Side-chain preferences of a minibinder against a pyridoxamine 5'-phosphate oxidase domain protein

A tyrosine on a helix of the target is the landmark of this site, with several side chains of the starting binder gathered around it. The target is a pyridoxamine 5'-phosphate oxidase N-terminal domain-containing protein from Actinomycetes, possibly a single domain of it, and the binder is a 68-residue minibinder.

Target sequence: MHETPDELRELQTLLDASLSRSTDHLRSIISSDNTVGAAQLVDILTGMRVLALSTVTASGEPRISAVDGHFLHGKWVFGTARAAAKARHLAARPAASVAHIQGEELGVFTHGTVEILNPLDGPRADDWPELVAHFKTIYGDDAFDWDAEVVYYRLHPHWMTVFAPNSAQSR

Starting binder sequence: MFKELIEIIGPDDLLADVLIFRLLFVHKNSKGMSKEELLEEVRKQAKKFGQDNEEKVKKLFEVLDKRR

Structure prediction before any mutation:
Amino acid sequence: MHETPDELRELQTLLDASLSRSTDHLRSIISSDNTVGAAQLVDILTGMRVLALSTVTASGEPRISAVDGHFLHGKWVFGTARAAAKARHLAARPAASVAHIQGEELGVFTHGTVEILNPLDGPRADDWPELVAHFKTIYGDDAFDWDAEVVYYRLHPHWMTVFAPNSAQSR
Amino acid sequence: MFKELIEIIGPDDLLADVLIFRLLFVHKNSKGMSKEELLEEVRKQAKKFGQDNEEKVKKLFEVLDKRR
């Protein structure tokens, strides 16, 4: 998928705002030489990326699990079995974080709130048909009981930071 | 096919999603593989995630093979 100019501007605003609201220490670490802007970021995140997903249990304990992440229109989209513990956590507490980390060369860190894209007993997200078509190109036409077994989320970010110390080489 | 795969693998919250989606990649690319080639690719993916009990591997293979 190709992000629109408005989506790129929104993503750039998020990246800038996240750094401006950060501690002096984080701003001393993230510089123009070791981060990327929105246009580079969408290129870097093309295709599926495995994410570490953080969710919170009823007792307030964090949990980490892996999901296939798809960075689409400036936001992470991922799915899981409706029966999974992470699905129960997110239904009760939609605050979530994800990270995509490649050794010491790339870190993409996002905090936000999930939206359910395909609820069982309500309307689908407006772009759900587009998302299904996209996922069929990746996973095959016959792969999913799309609404019966798998719940999909879009993570709405309120904070996002990228560490990319060799950004020209990491492209 | 997702339902059948998750029933075999279990809804383990750590890595089950990733293995299932990798098996979907395998299935999409399985046209032209012999049954032996598909079984070995299923075994390889299952081994990465500690799910390579042979009874389980055979069940996963059968789900993918019958849907080719």

That tyrosine, Tyr139, meets Phe21, Leu24, Phe25 and Lys28 of the binder's second helix. The binder's first helix lies against target Ala81 and Glu149, and the loop between these helices reaches target Ala66, Ala85 and Lys86. However plausible they look, all structures and binding effects here are computed, not measured. Each step mutates the parent sequence, meaning the best design so far.

1. The pair D13N and D17K is predicted to destabilize the complex. Both binder aspartates form salt bridges with target Lys86 in the parent sequence. Asn13, in the loop, holds no lasting contact, while Lys17, in the second helix, gives up hydrogen bonds to target Thr80 and Ala81 and turns to target Asp68 and Tyr152. Removing the negative charge beside Lys86 probably costs more than the new pairing returns.

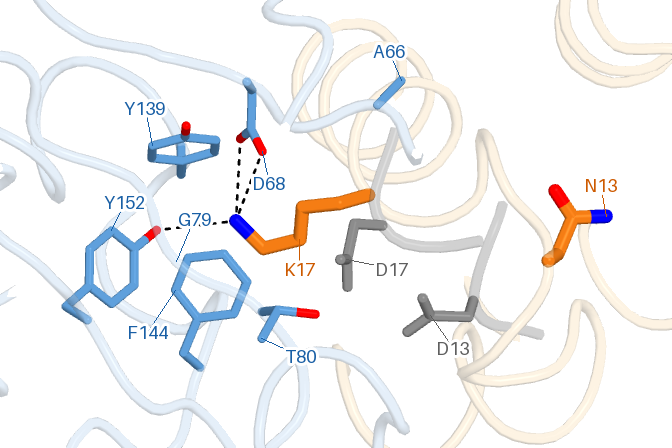
D17K and D13N, with old side chains in gray, new ones in orange and target residues, including Asp68, Thr80 and Tyr152, in blue. Here and below, any dashes link polar atoms that lie close in one sampled model; only those that persist from model to model count as bonds in the text.

2. With K3G and L24D, the design underperforms by a wide margin in silico. Binder Lys3 originally rests on target Glu149, and Leu24 on target Tyr139, Ala143 and Phe144. The variant cannot be placed reliably, so its contacts are unknown. A carboxylate on a nonpolar patch and a helix-weakening glycine are both plausible causes.

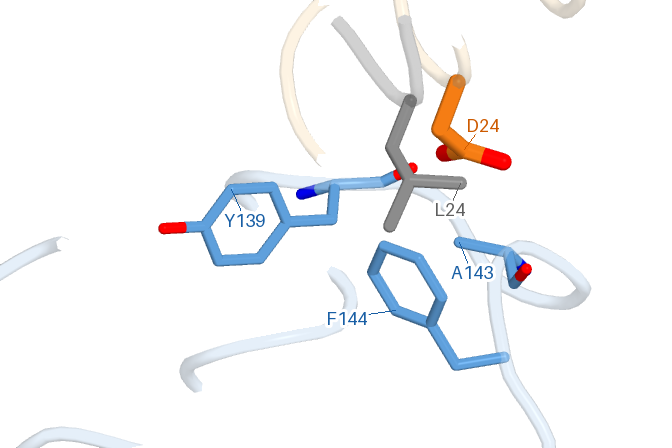
L24D with target Tyr139, Ala143 and Phe144.

3. Combining L14I with F25Y leaves predicted stability about unchanged, and the parent sequence stays. Binder Ile14 keeps the loop's backbone hydrogen bond to target Ala66 and adds contact with target Ser65. Binder Tyr25 only grazes target Ile138 and Tyr139, against which the phenylalanine was seated. Small gains and losses may cancel.

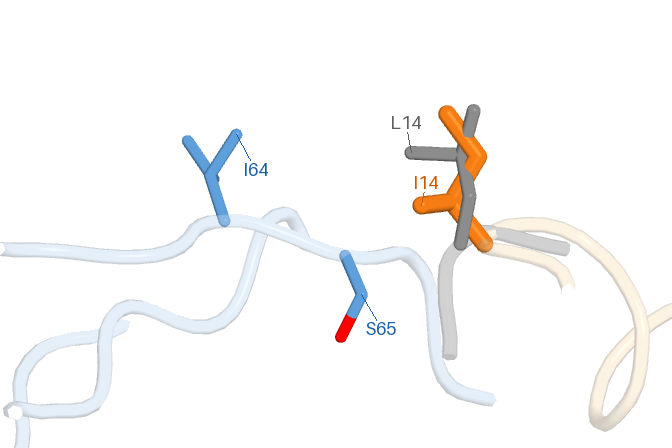
L14I beside target Ile64 and Ser65.

4. The K3H and F21L variant underperforms in silico. Binder His3 hydrogen-bonds through its backbone to target Glu149, replacing the lysine's packing. Binder Leu21 still meets target Asp68 and Tyr139 but no longer reaches Phe144. Leucine may fill this central space too poorly, although this step alone cannot separate the mutations.

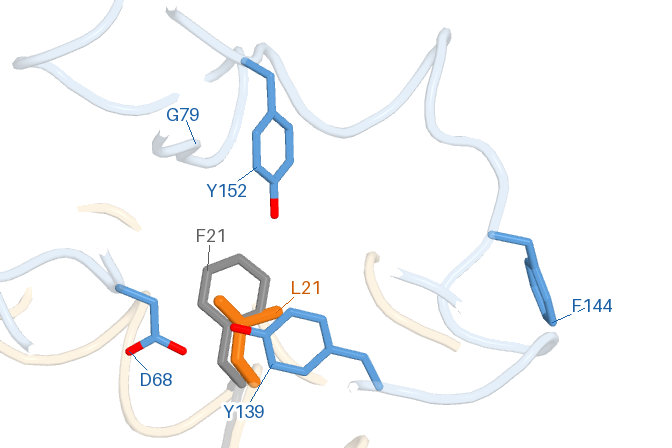
F21L among target Asp68, Tyr139, Phe144 and Tyr152.

5. Together, L15I and K28R perform on a par with the parent sequence in silico and are not kept. Binder Ile15 sits more closely on target Ala66 than leucine did. Binder Arg28 preserves the lysine's hydrogen bond to the target Thr137 backbone and its contact with Tyr139 and Gly140, adding Ile138. Either long, positive side chain appears to suit this end of the target helix.

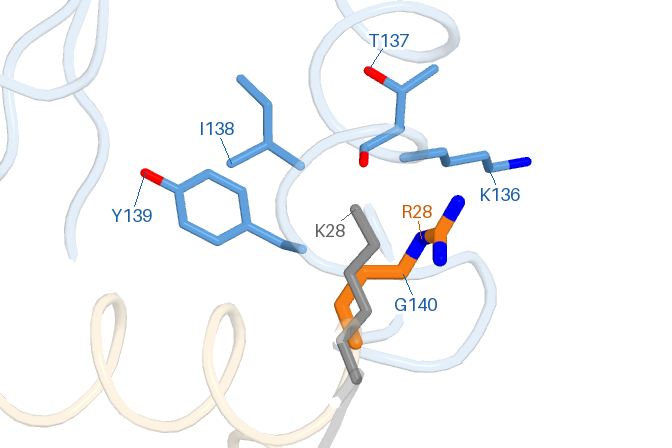
K28R near target Thr137, Ile138, Tyr139 and Gly140.

6. The pair L14I and F25I is predicted to stabilize the complex greatly, and both mutations enter the parent sequence. Binder Ile14 retains the backbone bond to target Ala66. Binder Ile25 keeps the phenylalanine's contacts with target Ile138 and Tyr139 and also reaches Met48. This design differs from that of step 3 only at position 25, so isoleucine is favored over tyrosine there, perhaps because a compact, branched group fits better among these nonpolar side chains.

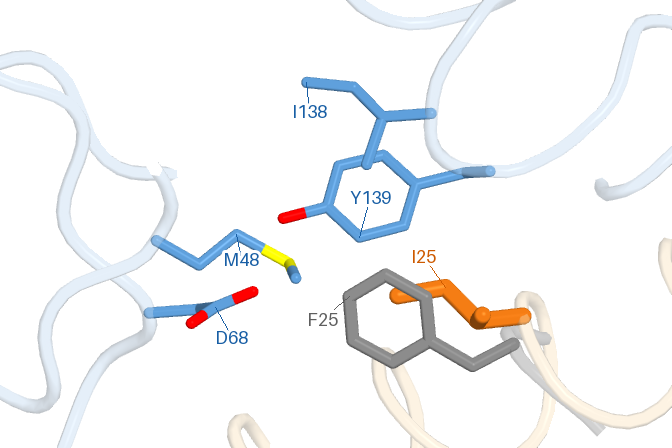
F25I with target Met48, Ile138 and Tyr139.

7. L24M alone makes no appreciable difference in silico and is set aside. Binder Leu24 lies against target Tyr139, Ala143 and Phe144, whereas Met24 only brushes target Tyr139 and Trp146. The lighter contact carries no evident penalty, which suggests that a flexible nonpolar chain is adequate here.

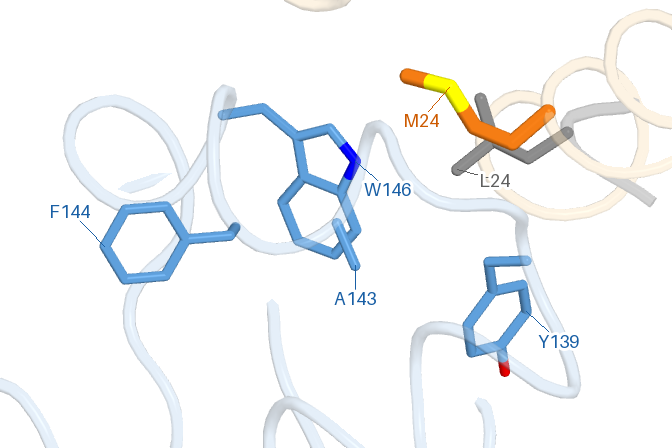
L24M near target Tyr139, Ala143, Phe144 and Trp146.

8. Introducing I25Y and K31S is predicted to destabilize the complex. Binder Tyr25 loses the isoleucine's hold on target Met48 and Tyr139 and merely skims Ile138. Binder position 31, in a loop, has no persistent target contact as lysine or serine, so lost packing at position 25 is the likelier cause.

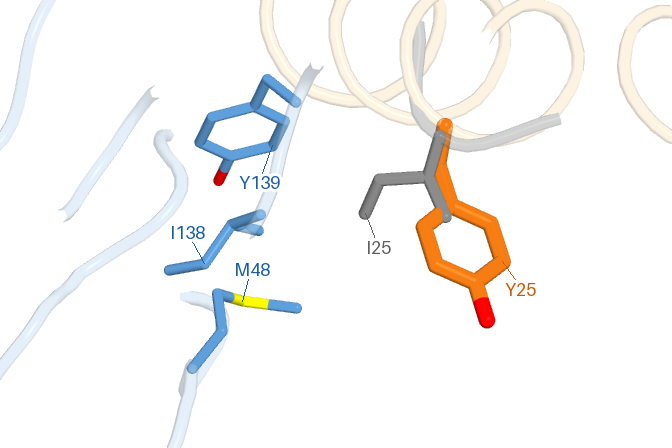
I25Y with target Met48, Ile138 and Tyr139.

9. V18K is predicted to be roughly neutral and is not retained. In the second helix, binder Lys18 keeps the valine's contacts with target Val50 and Ala66, loses Val67 and forms a salt bridge with Asp68. Meanwhile, binder Arg22 loses its own bridge to that aspartate, so one charge pair seems simply to replace another.

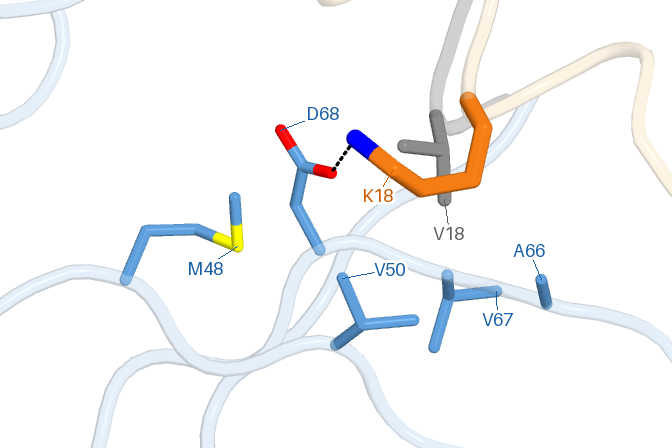
V18K among target Val50, Ala66, Val67 and Asp68.

10. A design carrying R22K and I25G underperforms in silico. Binder Arg22 lies on target Met48 and pairs with Asp68, but Lys22 maintains neither interaction. Binder Gly25, lacking a side chain, hardly meets target Ile138 and Tyr139 and may also loosen the second helix. Either mutation could account for the decline.

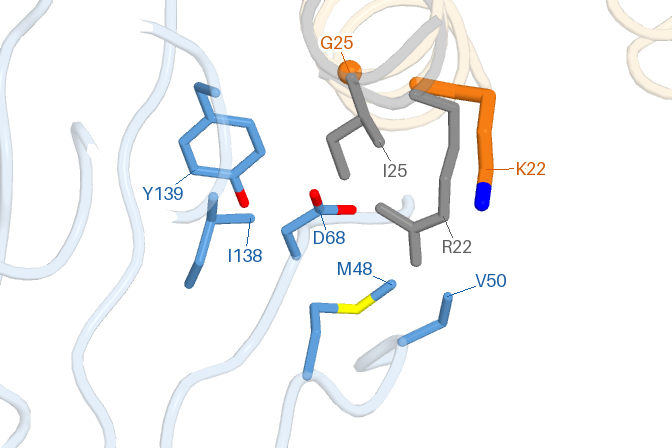
I25G and R22K with target Met48, Asp68, Ile138 and Tyr139.

11. K3H alone roughly matches the parent sequence in silico, and the lysine stays. Either side chain at this position of the binder's first helix makes only glancing contact with target Glu149. This tolerance points to F21L as the probable liability in step 4, although the parent sequence has changed since then.

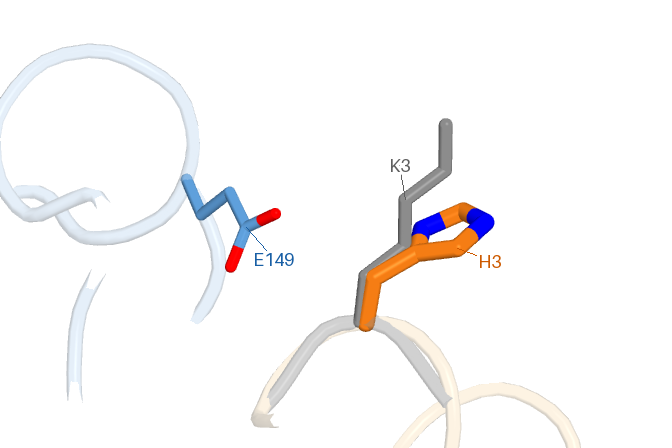
K3H beside target Glu149.

12. With M1P and I14L, predicted stability is essentially the same, and neither is adopted. Binder Pro1 rests against target Ala143 in place of the methionine's backbone hydrogen bond. Binder Leu14 bonds to the target Ala66 backbone just as isoleucine does, as expected for an interaction between main chains.

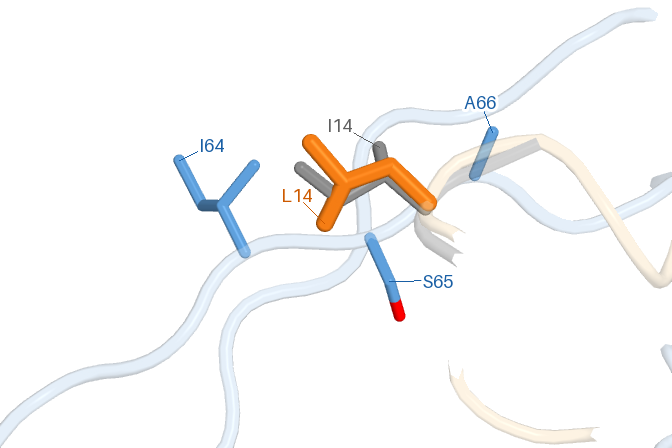
I14L near target Ile64, Ser65 and Ala66.

13. The F2L and L24M variant outperforms the parent sequence in silico and replaces it. Binder Phe2 touched target Ala81, Phe144, Glu149 and Val150, whereas Leu2 settles against target Trp146 and Glu149. Binder Met24 keeps only target Tyr139 among the leucine's partners. Since L24M alone is neutral in step 7, F2L makes the difference, at least alongside Met24. The smaller residue may let the binder reseat, as binder Pro11 now meets target Ala83 and binder Asp17 bonds to the target Ala81 backbone.

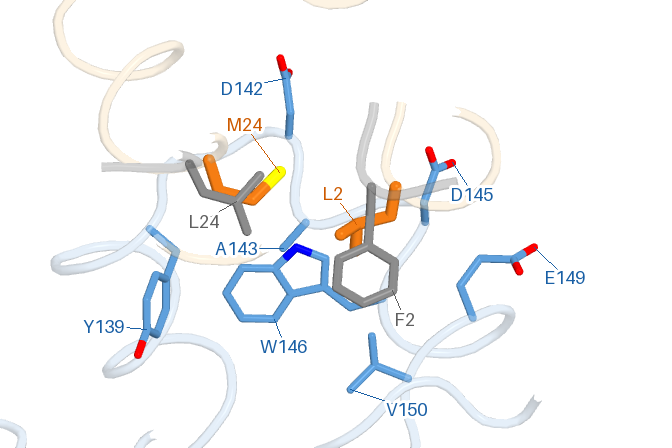
F2L and L24M with target Tyr139, Trp146, Glu149 and Val150.

14. Applying L2F and I25Y is predicted to destabilize the complex. Binder Phe2 leaves target Trp146 and returns to Ala81 and Val150. Binder Tyr25 exchanges target Tyr139 for Met48 and Ile138, and binder Lys28 loses its hydrogen bond to target Thr137. The result fits the earlier preference for aliphatic residues at both positions, without showing which matters more.

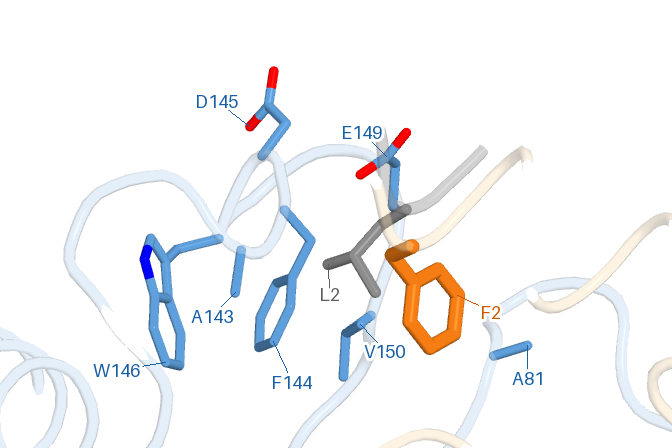
L2F among target Ala81, Trp146, Glu149 and Val150.

15. M24Y underperforms severely in silico. Binder Tyr24 lies on target Ala143 instead of Tyr139, and the binder's Lys3 and Phe21 lose touch with target Glu149 and Val150, respectively. Because leucine and methionine are both tolerated here, the rigid, hydroxyl-bearing ring probably fits badly beside Tyr139 and disturbs neighboring contacts.

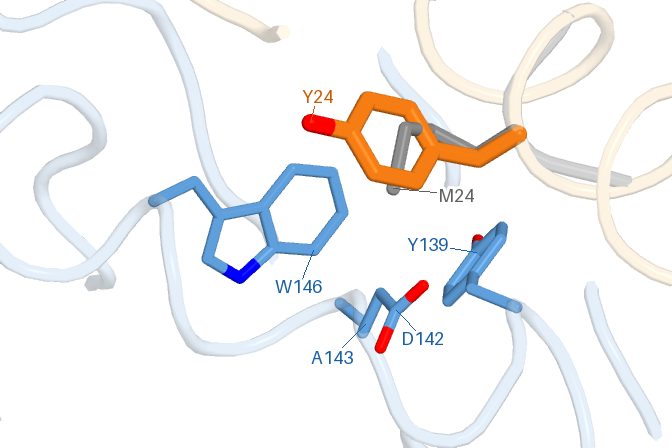
M24Y near target Tyr139, Ala143 and Trp146.

16. L2R is predicted to destabilize the complex sharply. Binder Arg2 remains against target Trp146 and trades Glu149 for Val150, forming no salt bridge with the nearby glutamate. These modest shifts do not explain so large an effect, though placing an unpaired charge against nonpolar side chains could be costly.

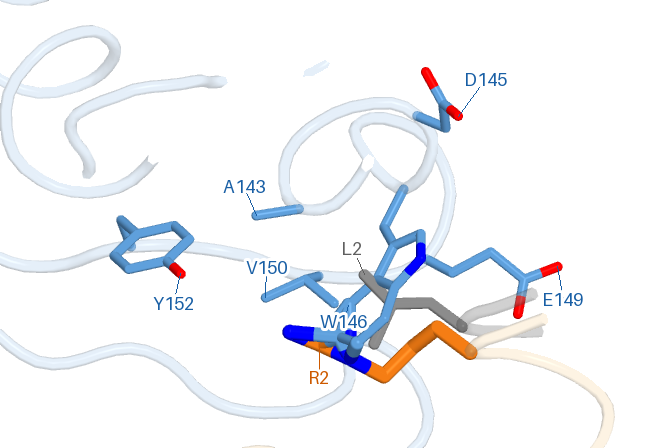
L2R with target Trp146, Glu149 and Val150.

17. The single mutation I14F underperforms in silico. Like isoleucine, binder Phe14 touches target Ser65 and keeps the backbone hydrogen bond to Ala66. The contacts offer no explanation, but the larger ring may be harder for the binder loop to accommodate.

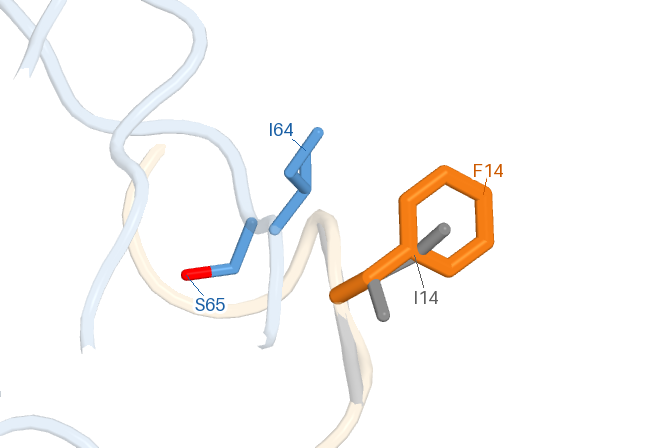
I14F beside target Ile64 and Ser65.

18. F21R is predicted to stabilize the complex and joins the parent sequence. Binder Phe21 rested on target Tyr139 and Val150. Arg21 keeps Tyr139, lies against target Asp68, and hydrogen-bonds to the target's Gly79 backbone and Tyr152. This partly polar recess seems to suit a side chain whose stem can pack while its tip donates hydrogen bonds, a combination that neither phenylalanine nor leucine offers.

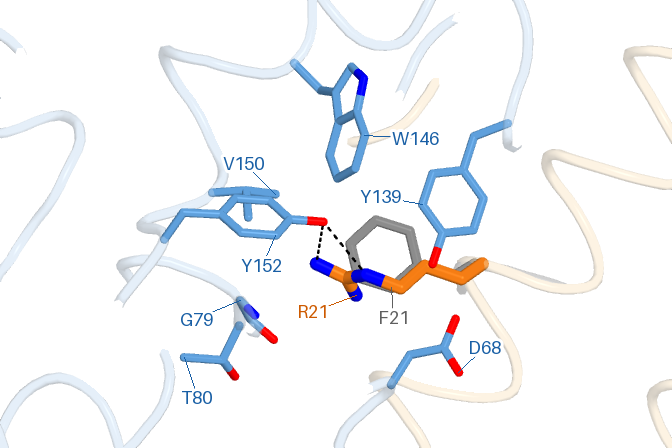
F21R among target Asp68, Gly79, Tyr139 and Tyr152.

19. The combination of I14L and K28Q underperforms in silico. Binder Leu14 preserves the contacts with target Ser65 and Ala66. Binder Gln28 keeps only target Gly140, losing Tyr139 and the hydrogen bond to the Thr137 backbone, and binder Ile25 slips off target Met48. Because I14L is tolerated alongside M1P in step 12, K28Q is the likelier cause. A positive group may better complement the carbonyls exposed at the end of the target helix.

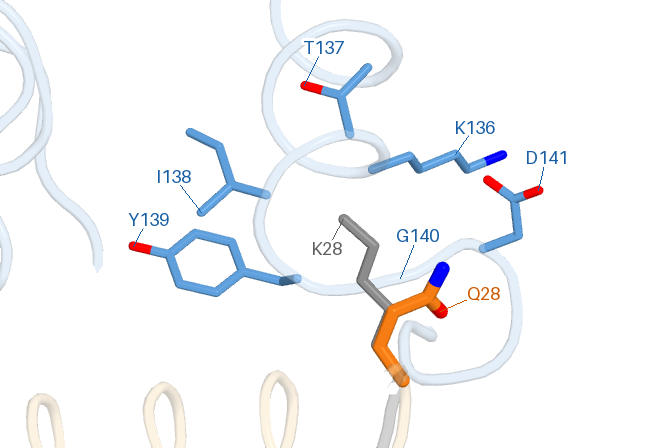
K28Q near target Thr137, Tyr139 and Gly140.

The best design overall comes from step 18. It carries F2L, L14I, F21R, L24M and F25I, far outperforms the starting binder in silico, and has a confidently predicted interface.

Final binder sequence: MLKELIEIIGPDDILADVLIRRLMIVHKNSKGMSKEELLEEVRKQAKKFGQDNEEKVKKLFEVLDKRR

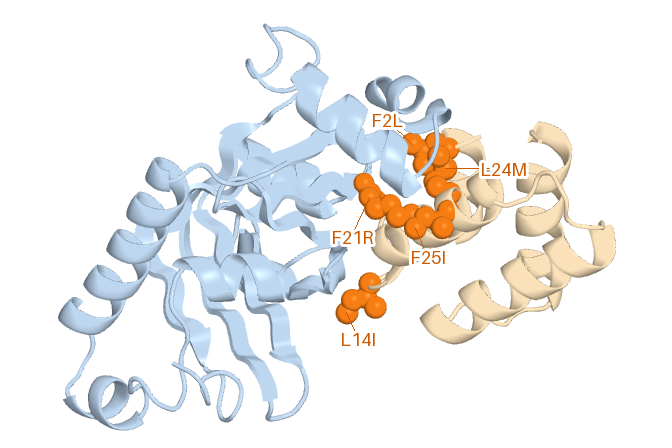
The whole final complex, with the target in pale blue, the binder in pale orange and the side chains that differ from the start as orange spheres.

The predictions favor a binder whose second helix surrounds target Tyr139 with nonaromatic side chains. Binder position 25 does best with isoleucine, facing target Met48, Ile138 and Tyr139, and position 24 accepts leucine or methionine. Position 21 prefers arginine, which reaches target Gly79 and Tyr152. In the first helix, position 2 is best served by leucine, near target Glu149 and Val150. In the loop, position 14 supplies a backbone bond to target Ala66, with isoleucine the safest choice.

Around this core, the favored designs keep binder Asp17 paired with target Lys86, binder Arg22 paired with target Asp68, and a long positive side chain at binder position 28 beside the target Thr137 backbone, although the evidence for these comes from paired mutations. The predictions argue against arginine at binder position 2, phenylalanine at 14 and tyrosine at 24 or 25. With less certainty, they also disfavor aspartate at 24, glycine at 3 or 25, leucine at 21, and removal of the acidic residues that face target Lys86.